Shaping a minibinder against a Cellvibrio flavin reductase

A lysine, with its long, positively charged side chain, stands out in a loop of the Cellvibrio flavin reductase that is the target here. Small and hydrophobic residues surround it, and a stretch near the start of the chain lies close by. The binder is a helical protein of 93 residues. Every structure and binding outcome described here is computed, not measured.

Target sequence: MTKHIAIPLKDSYKLFNHGPVSIVTSAYGNQRNIMAASWTMPVDFSPAKVAVVIDKNTYTRELVDASGEFALQFPMRKIAKLTLDVGDISGRDTDKFSRYDIKTFSAVKIAAPLIEDCIGWLECKVIKQGAESMDVIIGEVVTAYADAEQFIDGRWHFSADPQKRSVHYMAGGEFYMTGEVFKTESNYSE

Starting binder sequence: SRVEEIIAGKDLAKMSFDELLALAEEVAKEYFKELTGEAKNAARAAMSKLFDQYNEDHGLDVENNPEEFNEQIEARFALYDRLFDEFDKRLAQ

Predicted starting complex, target first:
């Protein structure tokens, strides 16, 4: 099982700054849902804020609007198929967690469930919604976790096991895995 | 209420973290007498409130400095994992 480590909120943007696909989870009362979302980004780091596009007509949007809460998590290659599947159907009339036997663990600040086999997790509280013509939700990050084996000393050291790497969505069921990291030098003294 | 009675007279500023874990578990189990998603969420909210108040009373800035509080964070995680896994198994029966 993935060992999680807590991340300072000001560093939470580092978890998805490289642009992986995300999974949005939500809950209100006895209801819960899960969907894939490719359009997420950090928007501030102090205090930590994120943007996510959630179509106003989705079941997830109903739960987020009702609860004021959502979680973002960034799936490993291992669950790329699941990531596609939860994006393909509505959870309004079926509990996707039961349908796909999704392994979850409890969040500490919000009701939304967190799912296993991700590299990072953000617990978020809604602070702003976009204009009626845009489905952008702005959330404040209230808790952040990362895979302890891959996030070390404040940066990603992606696994040599390709099944544990994050994935990026292209289109039509096509993903690519996060590639090799390289560094370029600054033109000034550090 | 029974939860209010459990919390009554407790001075969080004078409690150890182990005593806080025990109090949080006692509070959660009171909510868990009802086998519903609402009870689960109420338990989580009540536990979170206790941890937040404890941190405030002890002057701990855990959210901005989690690396300084790894043992506390791991213990809280272990408590949540055990309690909610047990509850979810009961709910599924």

The binder approaches with its third and fourth helices and the loop between them. Each step makes one or more mutations in the best design so far, called the incumbent, and is compared with it.

1. Does R44N/R76T make the binder stickier to the target? No, it is predicted to be far less sticky, and the starting design remains the incumbent. Binder R44, on helix 3, hydrogen-bonds to target S106 and the backbone of A107 and rests against A111. R76, on helix 4, lies against target V108. The variant has no reliable modelled placement, so its contacts are unknown. Asparagine and threonine may be too short to replace the arginines, but the blame cannot be divided between them.

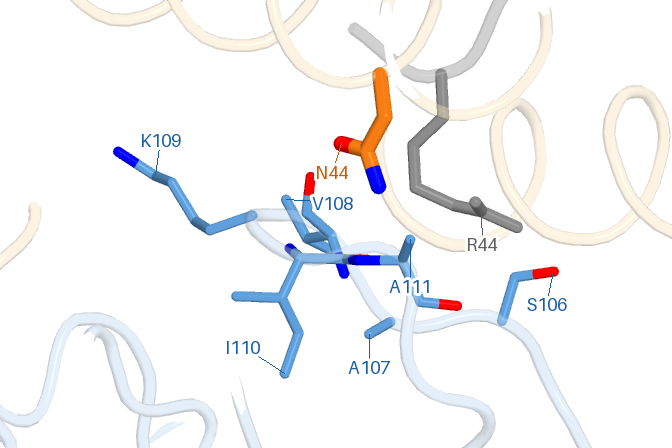
R44N beside target residues S106 to A111, with the old side chain in gray, the new one in orange and the target's residues in blue. Throughout, dashed lines are the polar contacts of just the one model drawn; the text counts only contacts that most of the models share.

2. Would you keep the E63K variant or drop it? Drop it, because predicted binding suffers badly. E63, in the binder's connecting loop, touches target L9 and forms a salt bridge with target K109. With lysine there, the binder cannot be placed with confidence. The likely reason is that an attraction between opposite charges has become a repulsion between like ones.

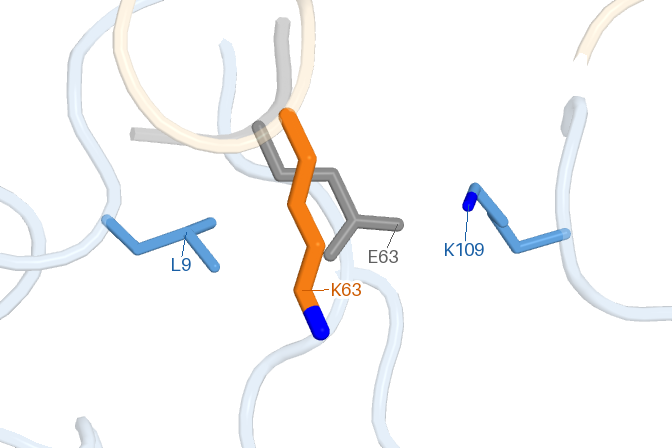
E63K with target residues L9 and K109.

3. Would N41L/S48N outcompete the incumbent for the target? No, it is expected to lose. Both positions are on binder helix 3, where N41 hydrogen-bonds to the backbone of target G29 and S48 only grazes V108 and K109. Leucine's side chain cannot make a hydrogen bond, which may be the cost. However, the variant's placement is uncertain, and this step alone cannot separate the mutations.

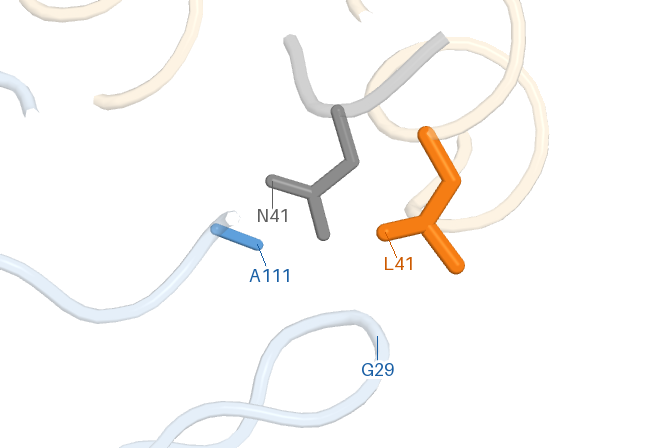
N41L with target residues G29 and A111.

4. Suppose someone swaps in I73F: is that an upgrade for binding? No, the prediction is more of a wash, and the incumbent stays. On binder helix 4, phenylalanine sits against target A6 just as isoleucine does. Elsewhere, binder N70 gains a hydrogen bond to the backbone of A6, while D81 meets target F105 and bonds to the backbone of S106. Binder R44 loses its bonds to S106 and A107, so gains and losses may roughly cancel.

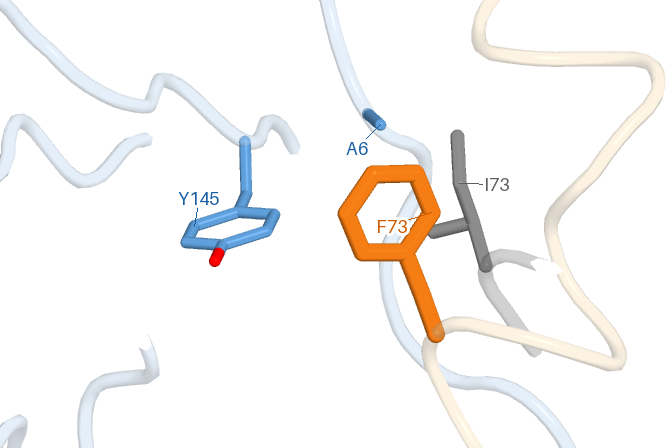
I73F with target residues A6 and Y145.

5. What is the expected outcome of S48N alone? Binding is likely improved, and this variant becomes the incumbent. Where serine merely brushes the target loop, asparagine hydrogen-bonds to the backbone of V108. Its longer side chain, tipped with an amide, seems to close a gap that serine cannot. The result also points to N41L as the harmful mutation in step 3.

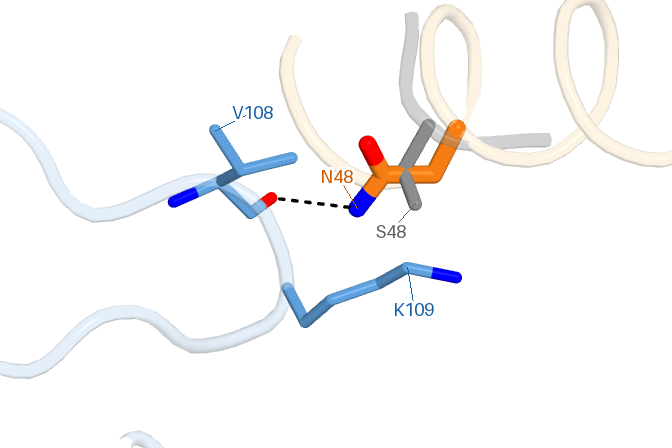
S48N with target residues V108 and K109.

6. Does T36Q/I73Y make the binder stickier? No, it is modelled as less sticky, and both mutations are discarded. T36, in a binder loop, just reaches target N30, whereas glutamine finds no lasting partner. Tyrosine at binder position 73 keeps the contact with target A6. Meanwhile the backbone of binder G37 loses its hydrogen bond to N30, and R44 loses its bond to S106. Those losses could account for the decline, though either mutation might cause them.

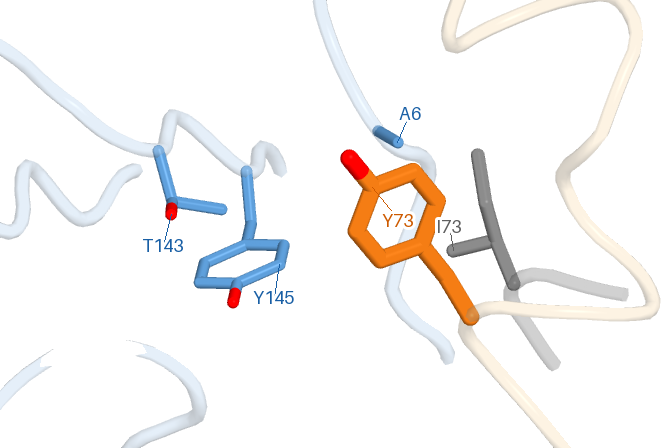
I73Y with target residues A6, T143 and Y145.

7. Would you keep E38Y/E63F or drop it? Drop it, as computed binding falls sharply. In the incumbent, E38 on helix 3 has only a glancing contact with target N30, while E63 holds the salt bridge to K109. The variant yields no trustworthy pose. Phenylalanine cannot pair with a lysine as an acid does, which fits the loss in step 2, but E38Y may contribute too.

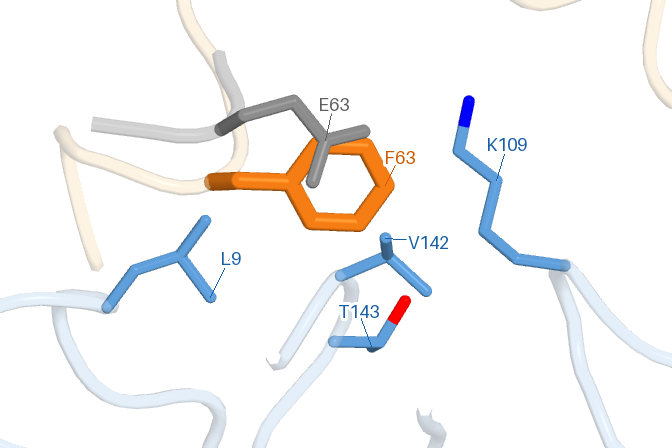
E63F with target residues L9, K109, V142 and T143.

8. Would N70Q outcompete the incumbent? Yes, the prediction is that it would, and it takes over as the incumbent. N70, on binder helix 4, has no consistent contact with the target. Glutamine lies against target I5 and hydrogen-bonds to the backbone of A6. One extra methylene group apparently brings the amide within comfortable reach of this strand.

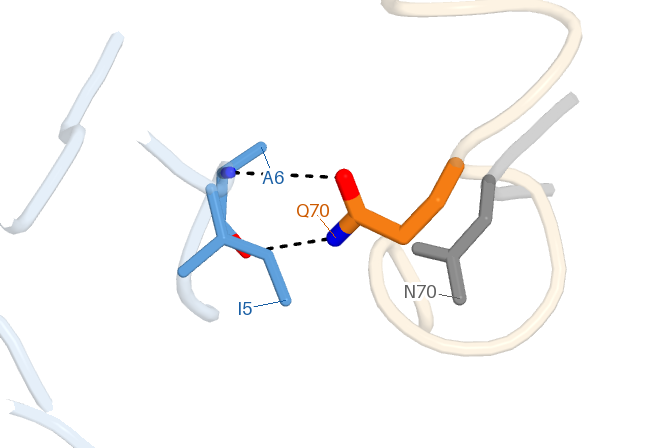
N70Q with target residues I5 and A6.

9. Suppose Q70L is swapped in: is that an upgrade? No, it is a large predicted downgrade, so glutamine stays. Leucine still touches target I5, but the hydrogen bond to the backbone of A6 is gone. Together with step 8, this suggests that the position needs both reach and a polar tip. A hydrophobic side chain may cover the backbone while offering it no partner.

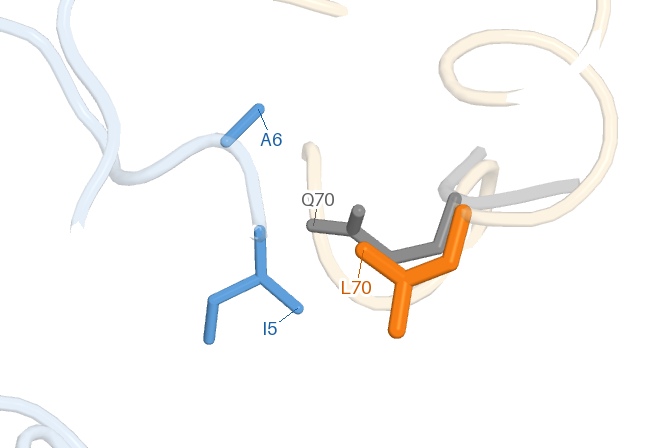
Q70L with target residues I5 and A6.

10. How is N41E/E63D expected to compare with the incumbent? It likely binds better, and both mutations are carried forward. Binder N41 by now only skims target A111, and glutamate settles against it more fully. Aspartate at binder position 63 preserves the salt bridge to target K109 with a shorter side chain. The gain could come from the fuller contact, a less flexible salt bridge or both, since neither mutation is tested alone.

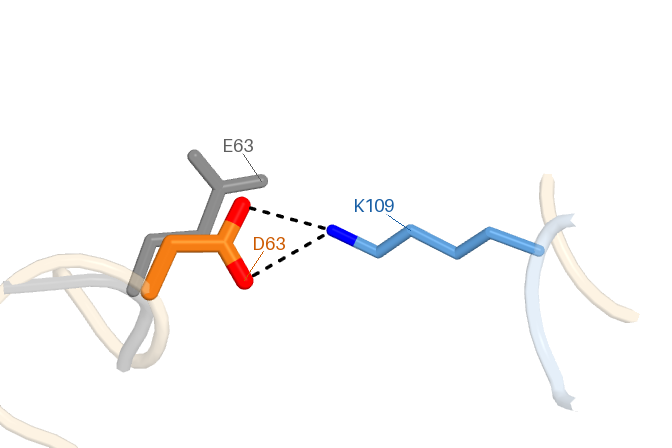
E63D with target residue K109.

11. Does G37Q make the binder stickier? No, it is predicted to be about equally sticky, and the incumbent is unchanged. G37, on binder helix 3, hydrogen-bonds to target N30 through its backbone. Glutamine gives up that bond and lays its side chain against G29 and N30, in what looks like an even trade.

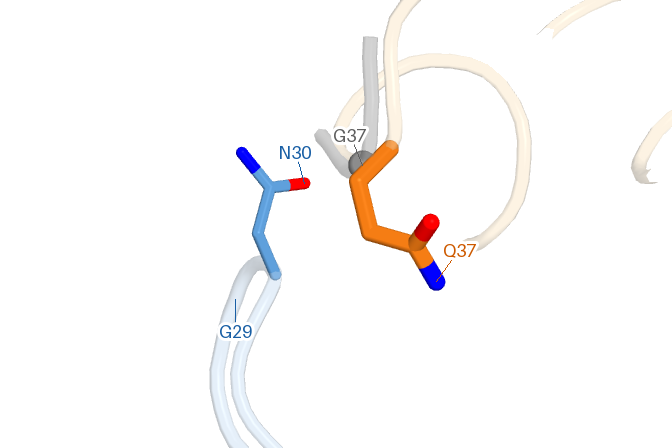
G37Q with target residues G29 and N30.

12. Would you keep K29D/G37Q or drop it? Either way, predicted binding hardly shifts, so the incumbent stands. Binder position 29 is on helix 2 and makes no steady contact with the target as either lysine or aspartate. Q37 again trades the backbone bond for contact with target G29 and N30. Reversing a charge away from the interface seems to add nothing here.

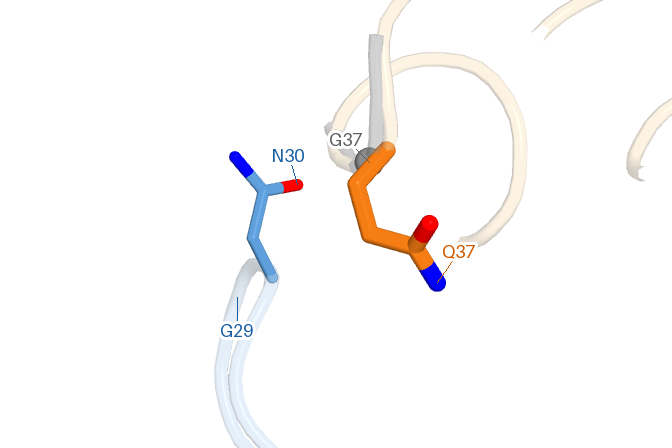
G37Q with target residues G29 and N30.

13. Would R44I outcompete the incumbent? No, it is expected to lose by a wide margin and is set aside. Binder R44 hydrogen-bonds to target S106 and the backbone of A107 while lying along I110. Isoleucine touches I110 and A111 but makes neither bond. Binder E41 also trades its contact with A111 for a hydrogen bond to the backbone of G29. Hydrophobic contact appears to be a poor substitute for arginine's long reach and hydrogen-bonding head, consistent with step 1.

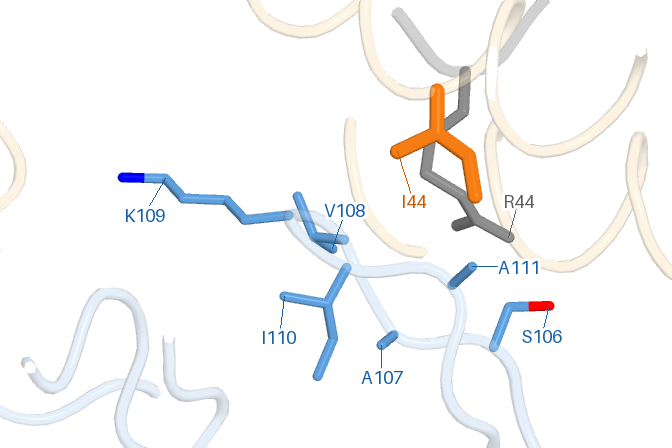
R44I with target residues S106 to A111.

14. Suppose someone swaps in G37Q/N55Y: is that an upgrade? Yes, it is a predicted upgrade and becomes the incumbent. Q37 rests against target G29 in place of glycine's backbone bond to N30. Position 55, on binder helix 3, has no persistent target contact before or after. Elsewhere, binder D63 gains a backbone-to-backbone hydrogen bond with target L9, and Q70 now also presses against A6. Because G37Q alone changes little, Y55 probably matters, by itself or with Q37. It may subtly reposition the binder's loop, but its contacts do not explain the gain.

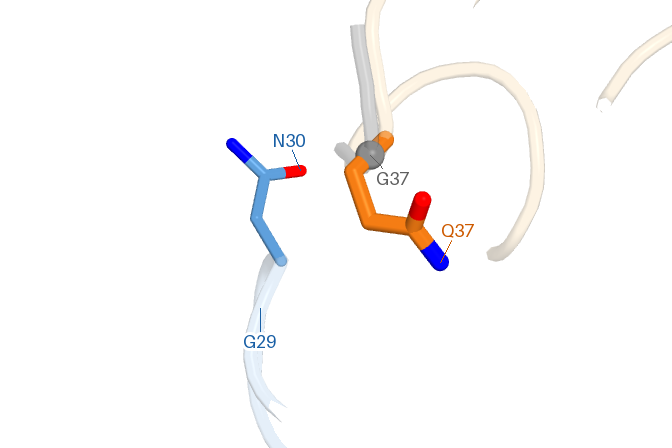
G37Q with target residues G29 and N30.

15. What outcome is expected from E41F? Binding is likely much impaired, and the incumbent keeps its glutamate. Both side chains at binder position 41 touch target A111, so the contacts alone do not explain the drop. Leucine here is also implicated in step 3, which suggests that this spot near the target's G29 loop suits a polar side chain better than a hydrophobic one.

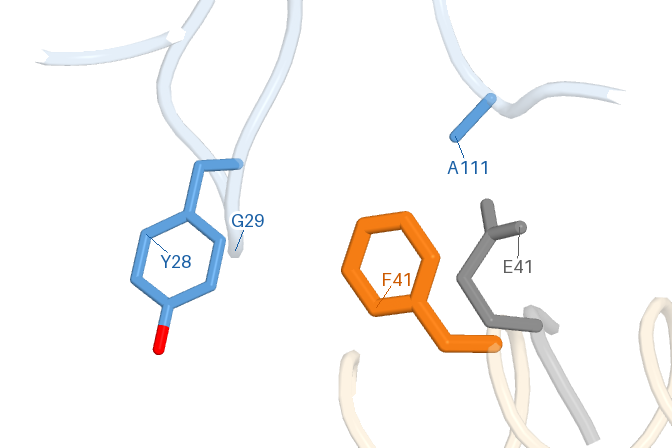
E41F with target residues Y28, G29 and A111.

The best design overall comes from step 14 and carries G37Q/N41E/S48N/N55Y/E63D/N70Q. It is predicted to bind far better than the starting design, with a confidently modelled interface.

Final binder sequence: SRVEEIIAGKDLAKMSFDELLALAEEVAKEYFKELTQEAKEAARAAMNKLFDQYYEDHGLDVDNNPEEFQEQIEARFALYDRLFDEFDKRLAQ

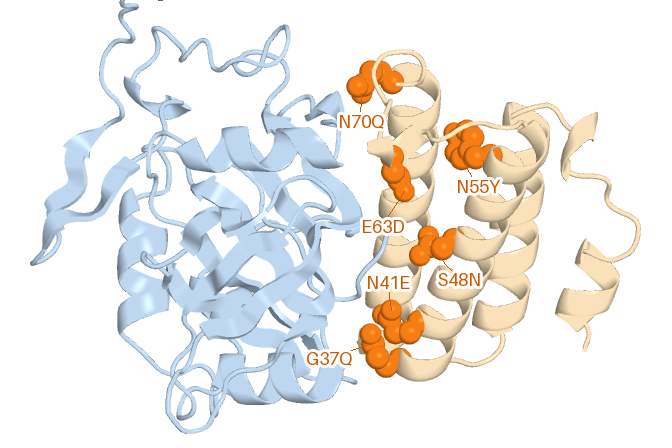
The whole final complex, with the target in pale blue, the binder in pale orange and the side chains that differ from the start as orange spheres.

What does this target want from a binder? The predictions favor an acid at binder position 63 to pair with target K109, and polar side chains long enough to reach the target's exposed backbone. These are arginine at 44 for the stretch from S106 to I110, asparagine at 48 for V108, and glutamine at 70 for A6. A polar residue such as glutamate suits position 41, beside A111. Q37 with Y55 is also favored, although the reason is unclear.

Around these positions, binder P66 covers target A6 to P8, I73 meets A6, F77 meets H4 and F105, and R76 and Y80 lie against V108. D81 and F84 both engage S106. Most of these are never varied, so their importance is inferred from the modelled structure, and a larger ring at 73 brings no predicted benefit. Above all, the predictions argue against a positive charge facing K109 and against hydrophobic replacements at binder positions 41, 44 and 70, even when the new side chain still touches the target.